# Substitutions in a minibinder against a HIT domain-containing protein

Target, a HIT domain-containing protein: MFVLDSRLQQDTLPIGDFPLCRLLLSNDTHYPWFILVPRRADITEVFQLSAADQLQLWQETTALSKVLKEVFVADKINVAALGNVVSQLHMHVIARKRDDIAWPAPVWGKHAAVAYSDEQFAEICRQLKPALTNDFRFEGERP

Starting binder: SDDADVELLEEEFYEDVDLNEFFEIIVEAFQANENGDSDIFGFLYGDDDIQIIIIFYDDDDNKETVVDLHYKNGKVRVRTYVVTYDDDDDDR

Structure prediction before any mutation:
């Protein structure tokens, strides 16, 4: 049974599901910082996914990256999978701008996170909705 | 920590590659290096300019295999390195 890691759950806002991955927003308004978690039980490393699921992960990662680059007018998308603290396999997908607070450094460890308000989170979802079409289901639209 | 020997094991070039074929190449890299933890770093500059760097950690002490894949304009370059760290400050 797939269970989202409690630290990921605590530090993020749920957006919805691709066919394979759950899409989360890292709760820091400094960056449009998203996290994909393959909905497979007991997965900590990419090699543990079937070849088909690995292809799907890359398809979803790249599809999200294109959406973020367009929606947030990003200069670059950073992608990372680093399981040092949270062992559950998760892919960071981060829209970067040359004027963001950490540029050109990675986003980790630069400053205290600033949580999204309900209105700010609703606006993120509103911006994503027309771009995340087809096989994506937003949280709360499931039976 | 201080002394790292970097050895290029392999460099491969692919032409006329679409994005799904690029993903298949990444999957093959994981199949060839399946026995350990990995870290992934990726840089997507645009639809046709994607770099993925995978670090595979080996059970052998002080060795890492680095696979650097770069998809650009329908071409892929794959470089595979072995990085060996020497904890002692011995001469080569």
């Amino acid at each position: 049974m797939f269970v989202l890691d409690s630290r990921l759950q605590q530090d993020t806002l749920p957006i919805g599901d691709f066919p394979l991955c759950r899409l989360l927003l890292s709760n820091d308004t400094h960056y449009p910082w998203f996290i994909l978690v393959p909905r497979r039980a007991d997965i900590t490393e990419v090699f543990q996914l079937s070849a088909a699921d690995q292809l799907q992960l890359w398809q979803e990662t790249t599809a999200l990256s294109k959406v973020l680059k367009e929606v947030f007018v990003a200069d670059k998308i950073n992608v990372a999978a680093l399981g040092n603290v949270v062992s559950q396999l998760h892919m960071h997908v981060i829209a970067r701008k040359r004027d963001d607070i950490a540029w050109p450094a990675p986003v980790w460890g630069k400053h205290a996170a600033v949580a999204y308000s309900d209105e700010q989170f609703a606006e993120i979802c509103r911006q994503l909705k027309p771009a995340l079409t087809n096989d994506f289901r937003f949280e709360g639209e499931r039976p | 920590s201080d002394d790292a020997d970097v050895e290029l094991l392999e460099e491969e070039f692919y032409e006329d590659v679409d994005l799904n074929e690029f993903f298949e190449i990444i999957v093959e890299a994981f199949q060839a290096n399946e026995n350990g933890d990995s870290d992934i770093f990726g840089f997507l500059y645009g639809d046709d300019d994607i770099q993925i760097i995978i670090i595979f950690y080996d059970d052998d002490d002080n060795k890492e295999t680095v696979v650097d894949l770069h998809y650009k304009n329908g071409k892929v370059r794959v470089r595979t390195y072995v990085v060996t760290y020497d904890d002692d400050d011995d001469d080569r």

The structures and outcomes here are computed rather than measured, so read every effect on binding as a prediction.

## Trial 1: V82L

Does V82L loosen the binder's hold on the target?

Prediction: No, the hold is about the same. Binder position 82 lies in strand 5, where neither valine nor leucine makes lasting contact with the target, so the extra carbon probably has nothing to grip. The starting design is kept.

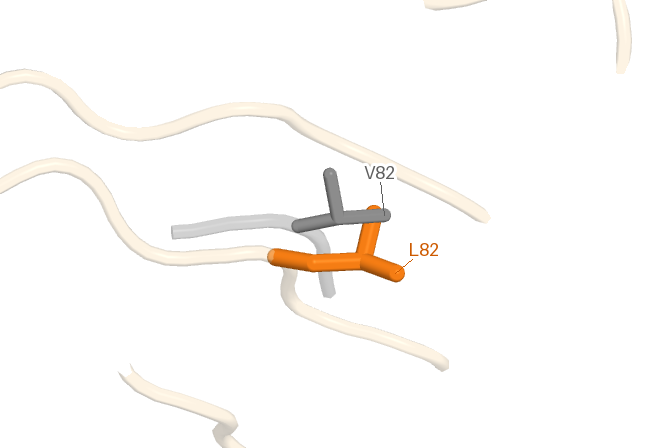
V82L, with the old side chain gray and the new one orange; target residues, blue in these close-ups, are too distant to appear. Dashes in these pictures mark polar contacts in a single prediction; only those that persist from model to model count as bonds in the text.

## Trial 2: I26Y and D39N

What verdict describes the binding consequence of I26Y with D39N?

Prediction: Decline, and a steep one. Before the change, the binder's Ile26 in helix 1 rests against target Trp58, and its Asp39 in strand 2 meets target Leu82. Afterward, no reliable bound arrangement emerges. A bulky tyrosine may crowd Trp58, but removing the aspartate's charge could also matter. Both substitutions are dropped.

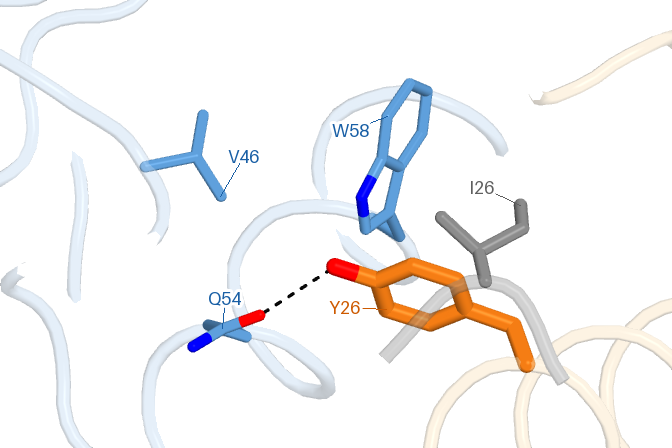
I26Y beside target Val46, Gln54 and Trp58.

## Trial 3: G46Y

Does G46Y reduce binding to the target?

Prediction: No, binding holds. The binder's Gly46, in strand 2, only grazes target Lys69, and tyrosine finds no stable partner. Binder Leu44 trades target Val79 for Lys69 and Ile77, with no evident net benefit. Glycine stays.

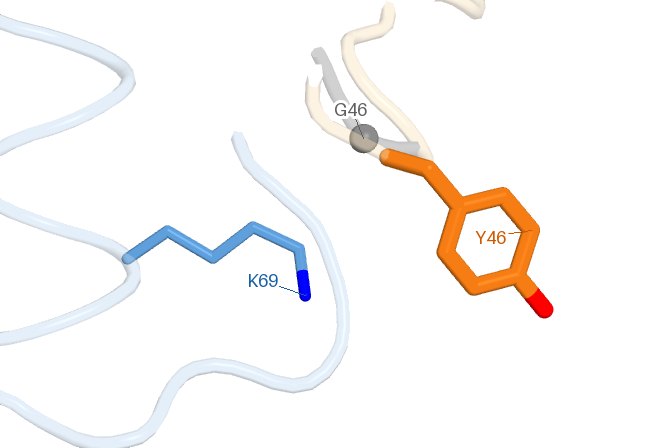
G46Y near target Lys69.

## Trial 4: F23V

Does F23V weaken the binder's grip?

Prediction: Yes, the grip is greatly weakened. From helix 1, the binder's Phe23 lies across target Trp58, Gln59 and Thr62. With valine, the complex can no longer be modeled with confidence. Valine is probably too short to cover this patch, and its branching next to the backbone suits helices poorly. Phenylalanine is retained.

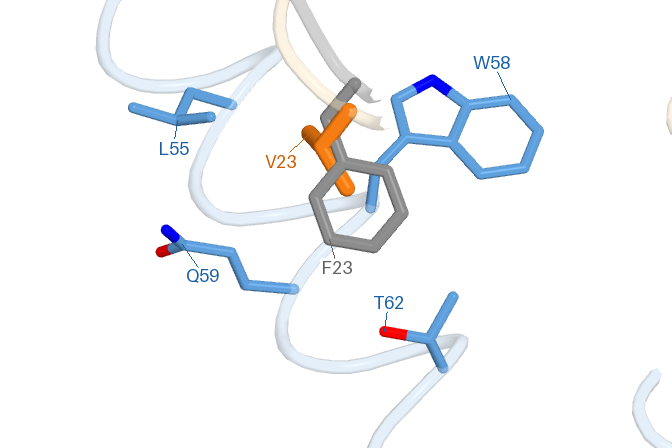
F23V among target Leu55, Trp58, Gln59 and Thr62.

## Trial 5: D37S

What is the effect of D37S on binding?

Prediction: Improvement. The binder's Asp37, in a loop, touches target Glu45 and so brings negative charges close together. Serine keeps the contact without the charge, which likely relieves repulsion. This variant becomes the best design so far.

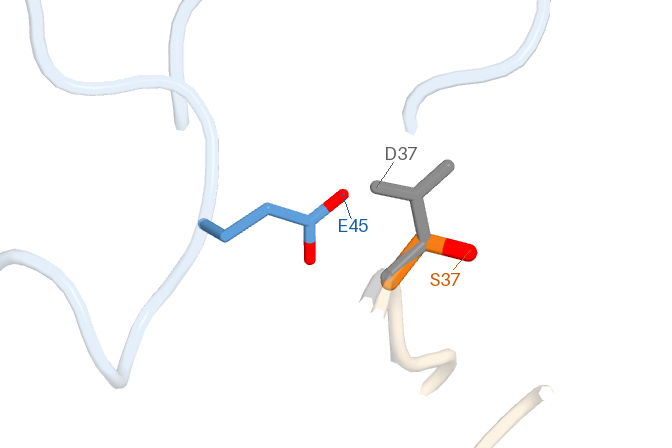
D37S next to target Glu45.

## Trial 6: Q31E

Does Q31E lower binding to the target?

Prediction: Yes, it lowers it. Binder position 31, in helix 1, just brushes target Ala51 as either glutamine or glutamate. The substitution adds a negative charge to an already acidic binder, but the contacts do not explain the loss. Gln31 remains.

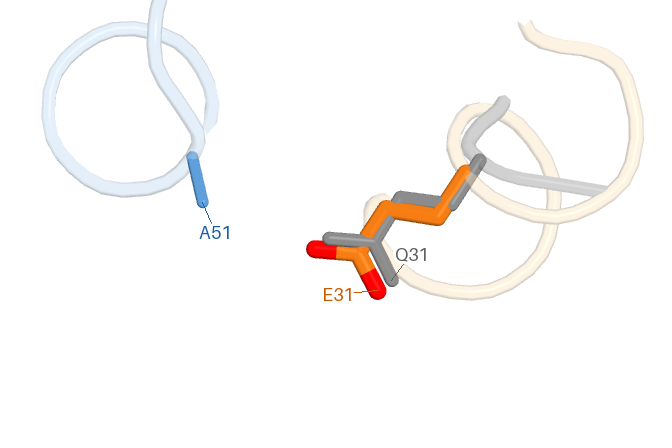
Q31E near target Ala51.

## Trial 7: N35M and F43A

Do N35M and F43A reduce how well the binder holds on?

Prediction: No, the hold is essentially unaffected. Binder loop position 35 has no persistent target contact before or after. In strand 2, the binder's Ala43 still touches target Lys76 as Phe43 does, suggesting that the ring is dispensable. Neither substitution is carried forward.

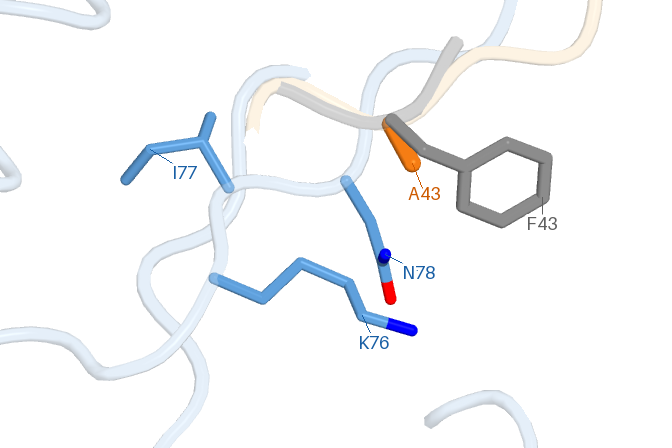
F43A alongside target Lys76, Ile77 and Asn78.

## Trial 8: F23Y and F30W

Which word sums up the binding effect of F23Y with F30W?

Prediction: Decline, by a wide margin. Both positions are in the binder's helix 1. Tyr23 keeps the phenylalanine's contacts, adds target Leu55 and hydrogen-bonds to target Thr62. The binder's Trp30 reaches target Trp58 as well as the original partner, Val46, and binder Asp47 gains a salt bridge to target Lys66.

These added contacts do not account for the result. The larger side chains may strain the fit, though neither can be singled out. The pair is discarded.

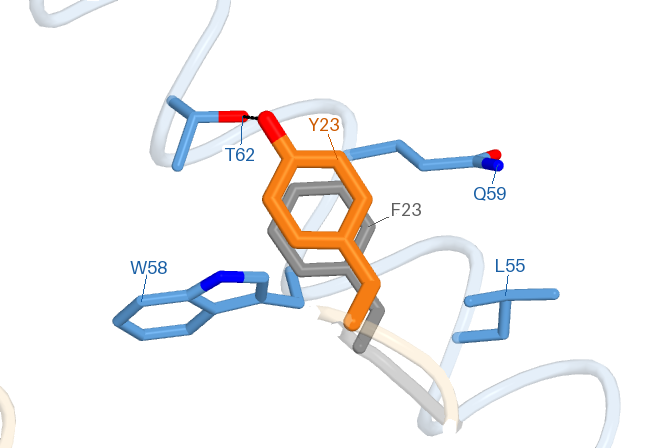
F23Y facing target Leu55, Trp58, Gln59 and Thr62.

## Trial 9: F23W and S37T

Do F23W and S37T reduce binding?

Prediction: Yes, they reduce it. The binder's Trp23 keeps target Trp58 and picks up Leu55 but gives up Gln59 and Thr62, while binder Val27 loses its contact with that same Leu55. In the binder's loop, Thr37 meets target Glu45 just as serine does. The broad indole ring may disturb the seating of helix 1, although threonine could contribute to the loss. Neither is kept.

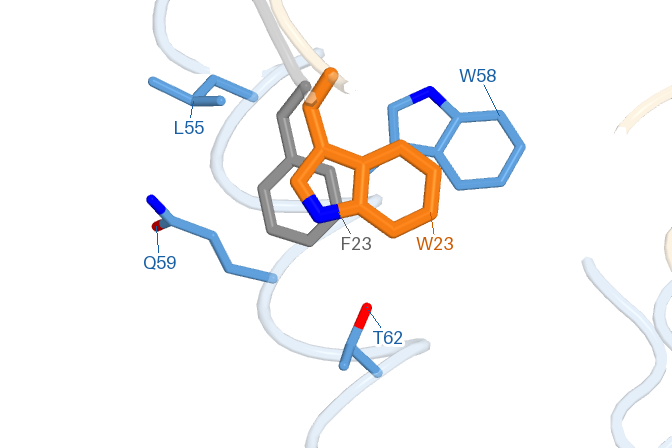
F23W with target Leu55, Trp58, Gln59 and Thr62.

## Trial 10: E34K and I40V

Is the binder's hold loosened by E34K and I40V?

Prediction: No, it stays about level. In the binder's loop, Lys34 leans on target Phe47, which Glu34 only skims. In strand 2, the binder's Val40 preserves the isoleucine's contacts with target Trp58 and Ala81, including backbone hydrogen bonding to Ala81. Binder Leu44 exchanges target Val79 for Ser65, Lys69 and Ile77. The preserved strand pairing may explain the tolerance. The best design so far still carries only D37S.

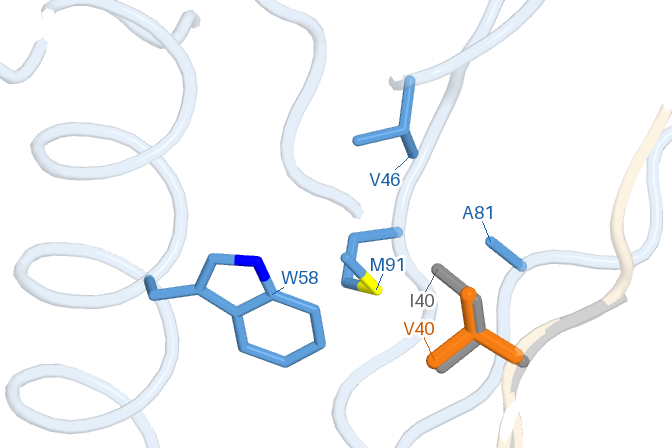
I40V among target Val46, Trp58, Ala81 and Met91.

## Trial 11: F30R and I52T

What word best captures the binding consequence of F30R with I52T?

Prediction: Decline, a severe one. The binder's Phe30 in helix 1 covers target Val46, and its Ile52 in strand 3 touches target Trp58. With arginine and threonine, no dependable binding geometry is found. Charged or polar groups probably suit these greasy surfaces poorly, but the individual effects cannot be separated. Both are rejected.

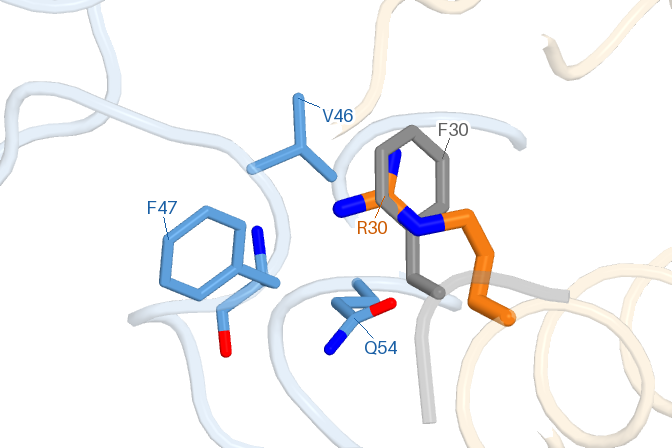
F30R near target Val46, Phe47 and Gln54.

## Trial 12: I26V and F30M

Do I26V and F30M diminish binding to the target?

Prediction: Yes, they diminish it. In the binder's helix 1, the shorter Val26 still meets target Trp58, and Met30 extends beyond target Val46 to Phe47 and Gln54. Binder Ile40 gains target Val46, while binder Phe23 loses target Gln59. A smaller branch and a flexible chain may fill the space less snugly despite touching more residues. The binder keeps Ile26 and Phe30.

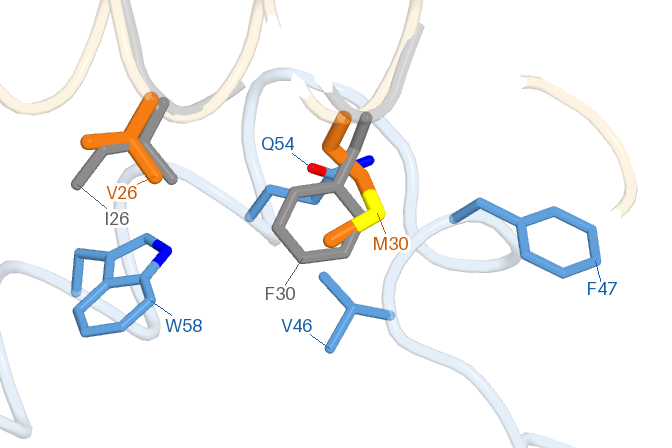
I26V and F30M against target Val46, Phe47, Gln54 and Trp58.

## Trial 13: F23L and L44I

Do F23L and L44I weaken the hold on the target?

Prediction: No, the hold becomes firmer. In helix 1, the binder's Leu23 retains target Trp58 and Gln59 but lets go of Thr62. In strand 2, the binder's Ile44 trades target Thr62 for Ser65, keeping its contact with Val79 and its backbone pairing with Ile77. Binder Asp47 also forms a salt bridge with target Lys66.

Leucine generally favors helices and isoleucine favors strands, so either or both may help. The salt bridge also appears in trial 8, so it is no guarantee of improvement. Both substitutions join D37S in the best design so far.

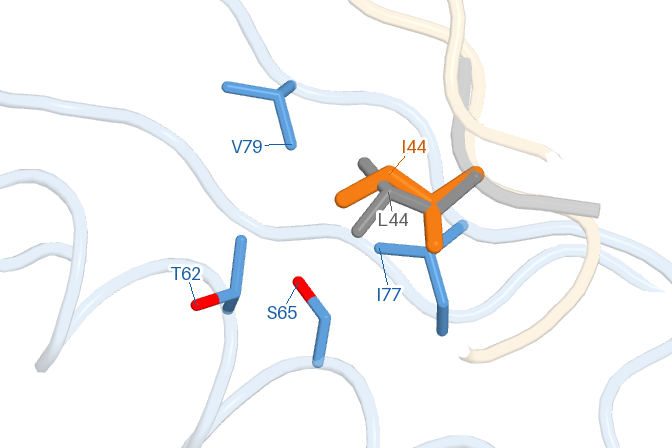
L44I beside target Thr62, Ser65, Ile77 and Val79.

## Trial 14: G36F and I52Y

What change in binding follows G36F with I52Y?

Prediction: None, or very little. Binder loop position 36 only brushes target Glu45 and Phe47, whether glycine or phenylalanine. In strand 3, the binder's Tyr52 keeps target Trp58 and adds Val79, while binder Ile44 loses target Val79 and Ser65.

Elsewhere, binder Leu19 reaches target Thr62, binder Phe30 reaches target Trp58, and binder Ser37 swaps packing for a hydrogen bond with target Glu45. The gains and losses may cancel. Neither substitution is adopted.

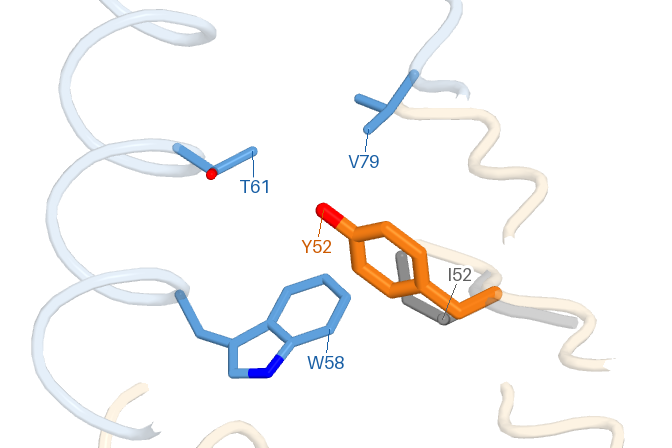
I52Y near target Trp58, Thr61 and Val79.

## Trial 15: I40V

Does I40V on its own reduce binding?

Prediction: No, binding holds. As in trial 10, the binder's Val40 maintains the contacts with target Trp58 and Ala81 and the backbone pairing of strand 2. Both side chains are nonpolar and well suited to strands, so the extra methyl group seems unnecessary. With nothing gained, Ile40 stays.

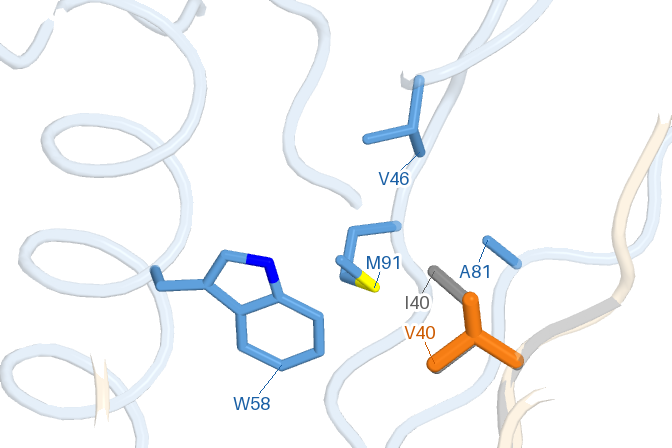
I40V surrounded by target Val46, Trp58, Ala81 and Met91.

## Trial 16: L23T and G42F

Do L23T and G42F loosen the binder's grip?

Prediction: Yes, drastically. The binder's Leu23 in helix 1 contacts target Trp58 and Gln59, and its Gly42 in strand 2 pairs backbone to backbone with target Val79. The variant yields no trustworthy model of the complex. Threonine is short and branched like the valine of trial 4, while phenylalanine may obstruct the strand pairing. Either could be responsible, and both are dropped.

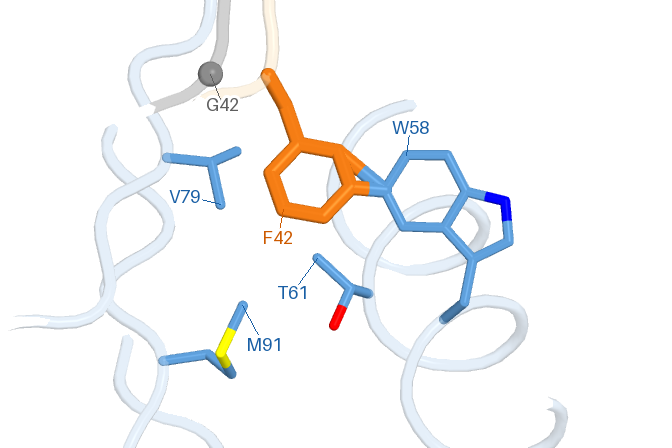
G42F among target Trp58, Thr61, Val79 and Met91.

## The resulting design

The best design overall comes from trial 13 and carries F23L, D37S and L44I. It is predicted to bind better than the starting design, with a confidently modeled interface.

Final binder: SDDADVELLEEEFYEDVDLNEFLEIIVEAFQANENGSSDIFGFIYGDDDIQIIIIFYDDDDNKETVVDLHYKNGKVRVRTYVVTYDDDDDDR

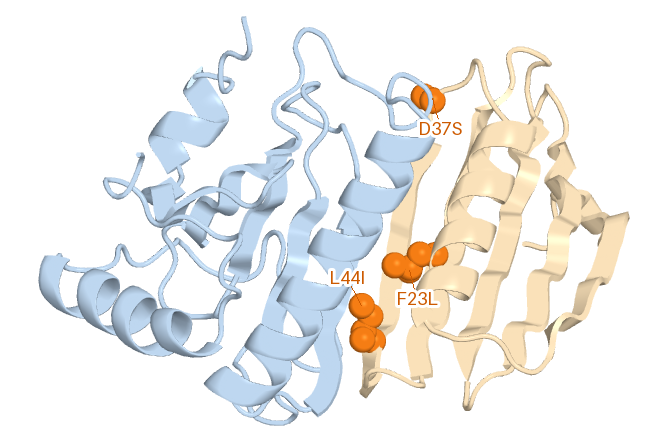
The final complex, with the target pale blue, the binder pale orange and the side chains at F23L, D37S and L44I as orange spheres.

## What this target wants from a binder

The predictions favor a binder strand that pairs with the target's strand, joining binder positions 40, 42 and 44 to target Ala81, Val79 and Ile77. Isoleucine or valine serves at 40, glycine is the cautious choice at 42, and isoleucine at 44 does well together with Leu23.

They also favor nonpolar side chains of well-matched size around target Trp58 and Val46: leucine or phenylalanine at binder position 23, isoleucine at 26, phenylalanine at 30 and isoleucine at 52, where tyrosine also appears tolerated. Near target Glu45, a small neutral serine at binder position 37 is preferred.

The clearest things to avoid, each tested alone, are valine at binder position 23, aspartate at 37 and glutamate at 31. Bulkier or more polar replacements at 23, 26 and 30 also look unfavorable, though that evidence comes from paired substitutions. Additional contacts help little in these models unless the side chains also fit.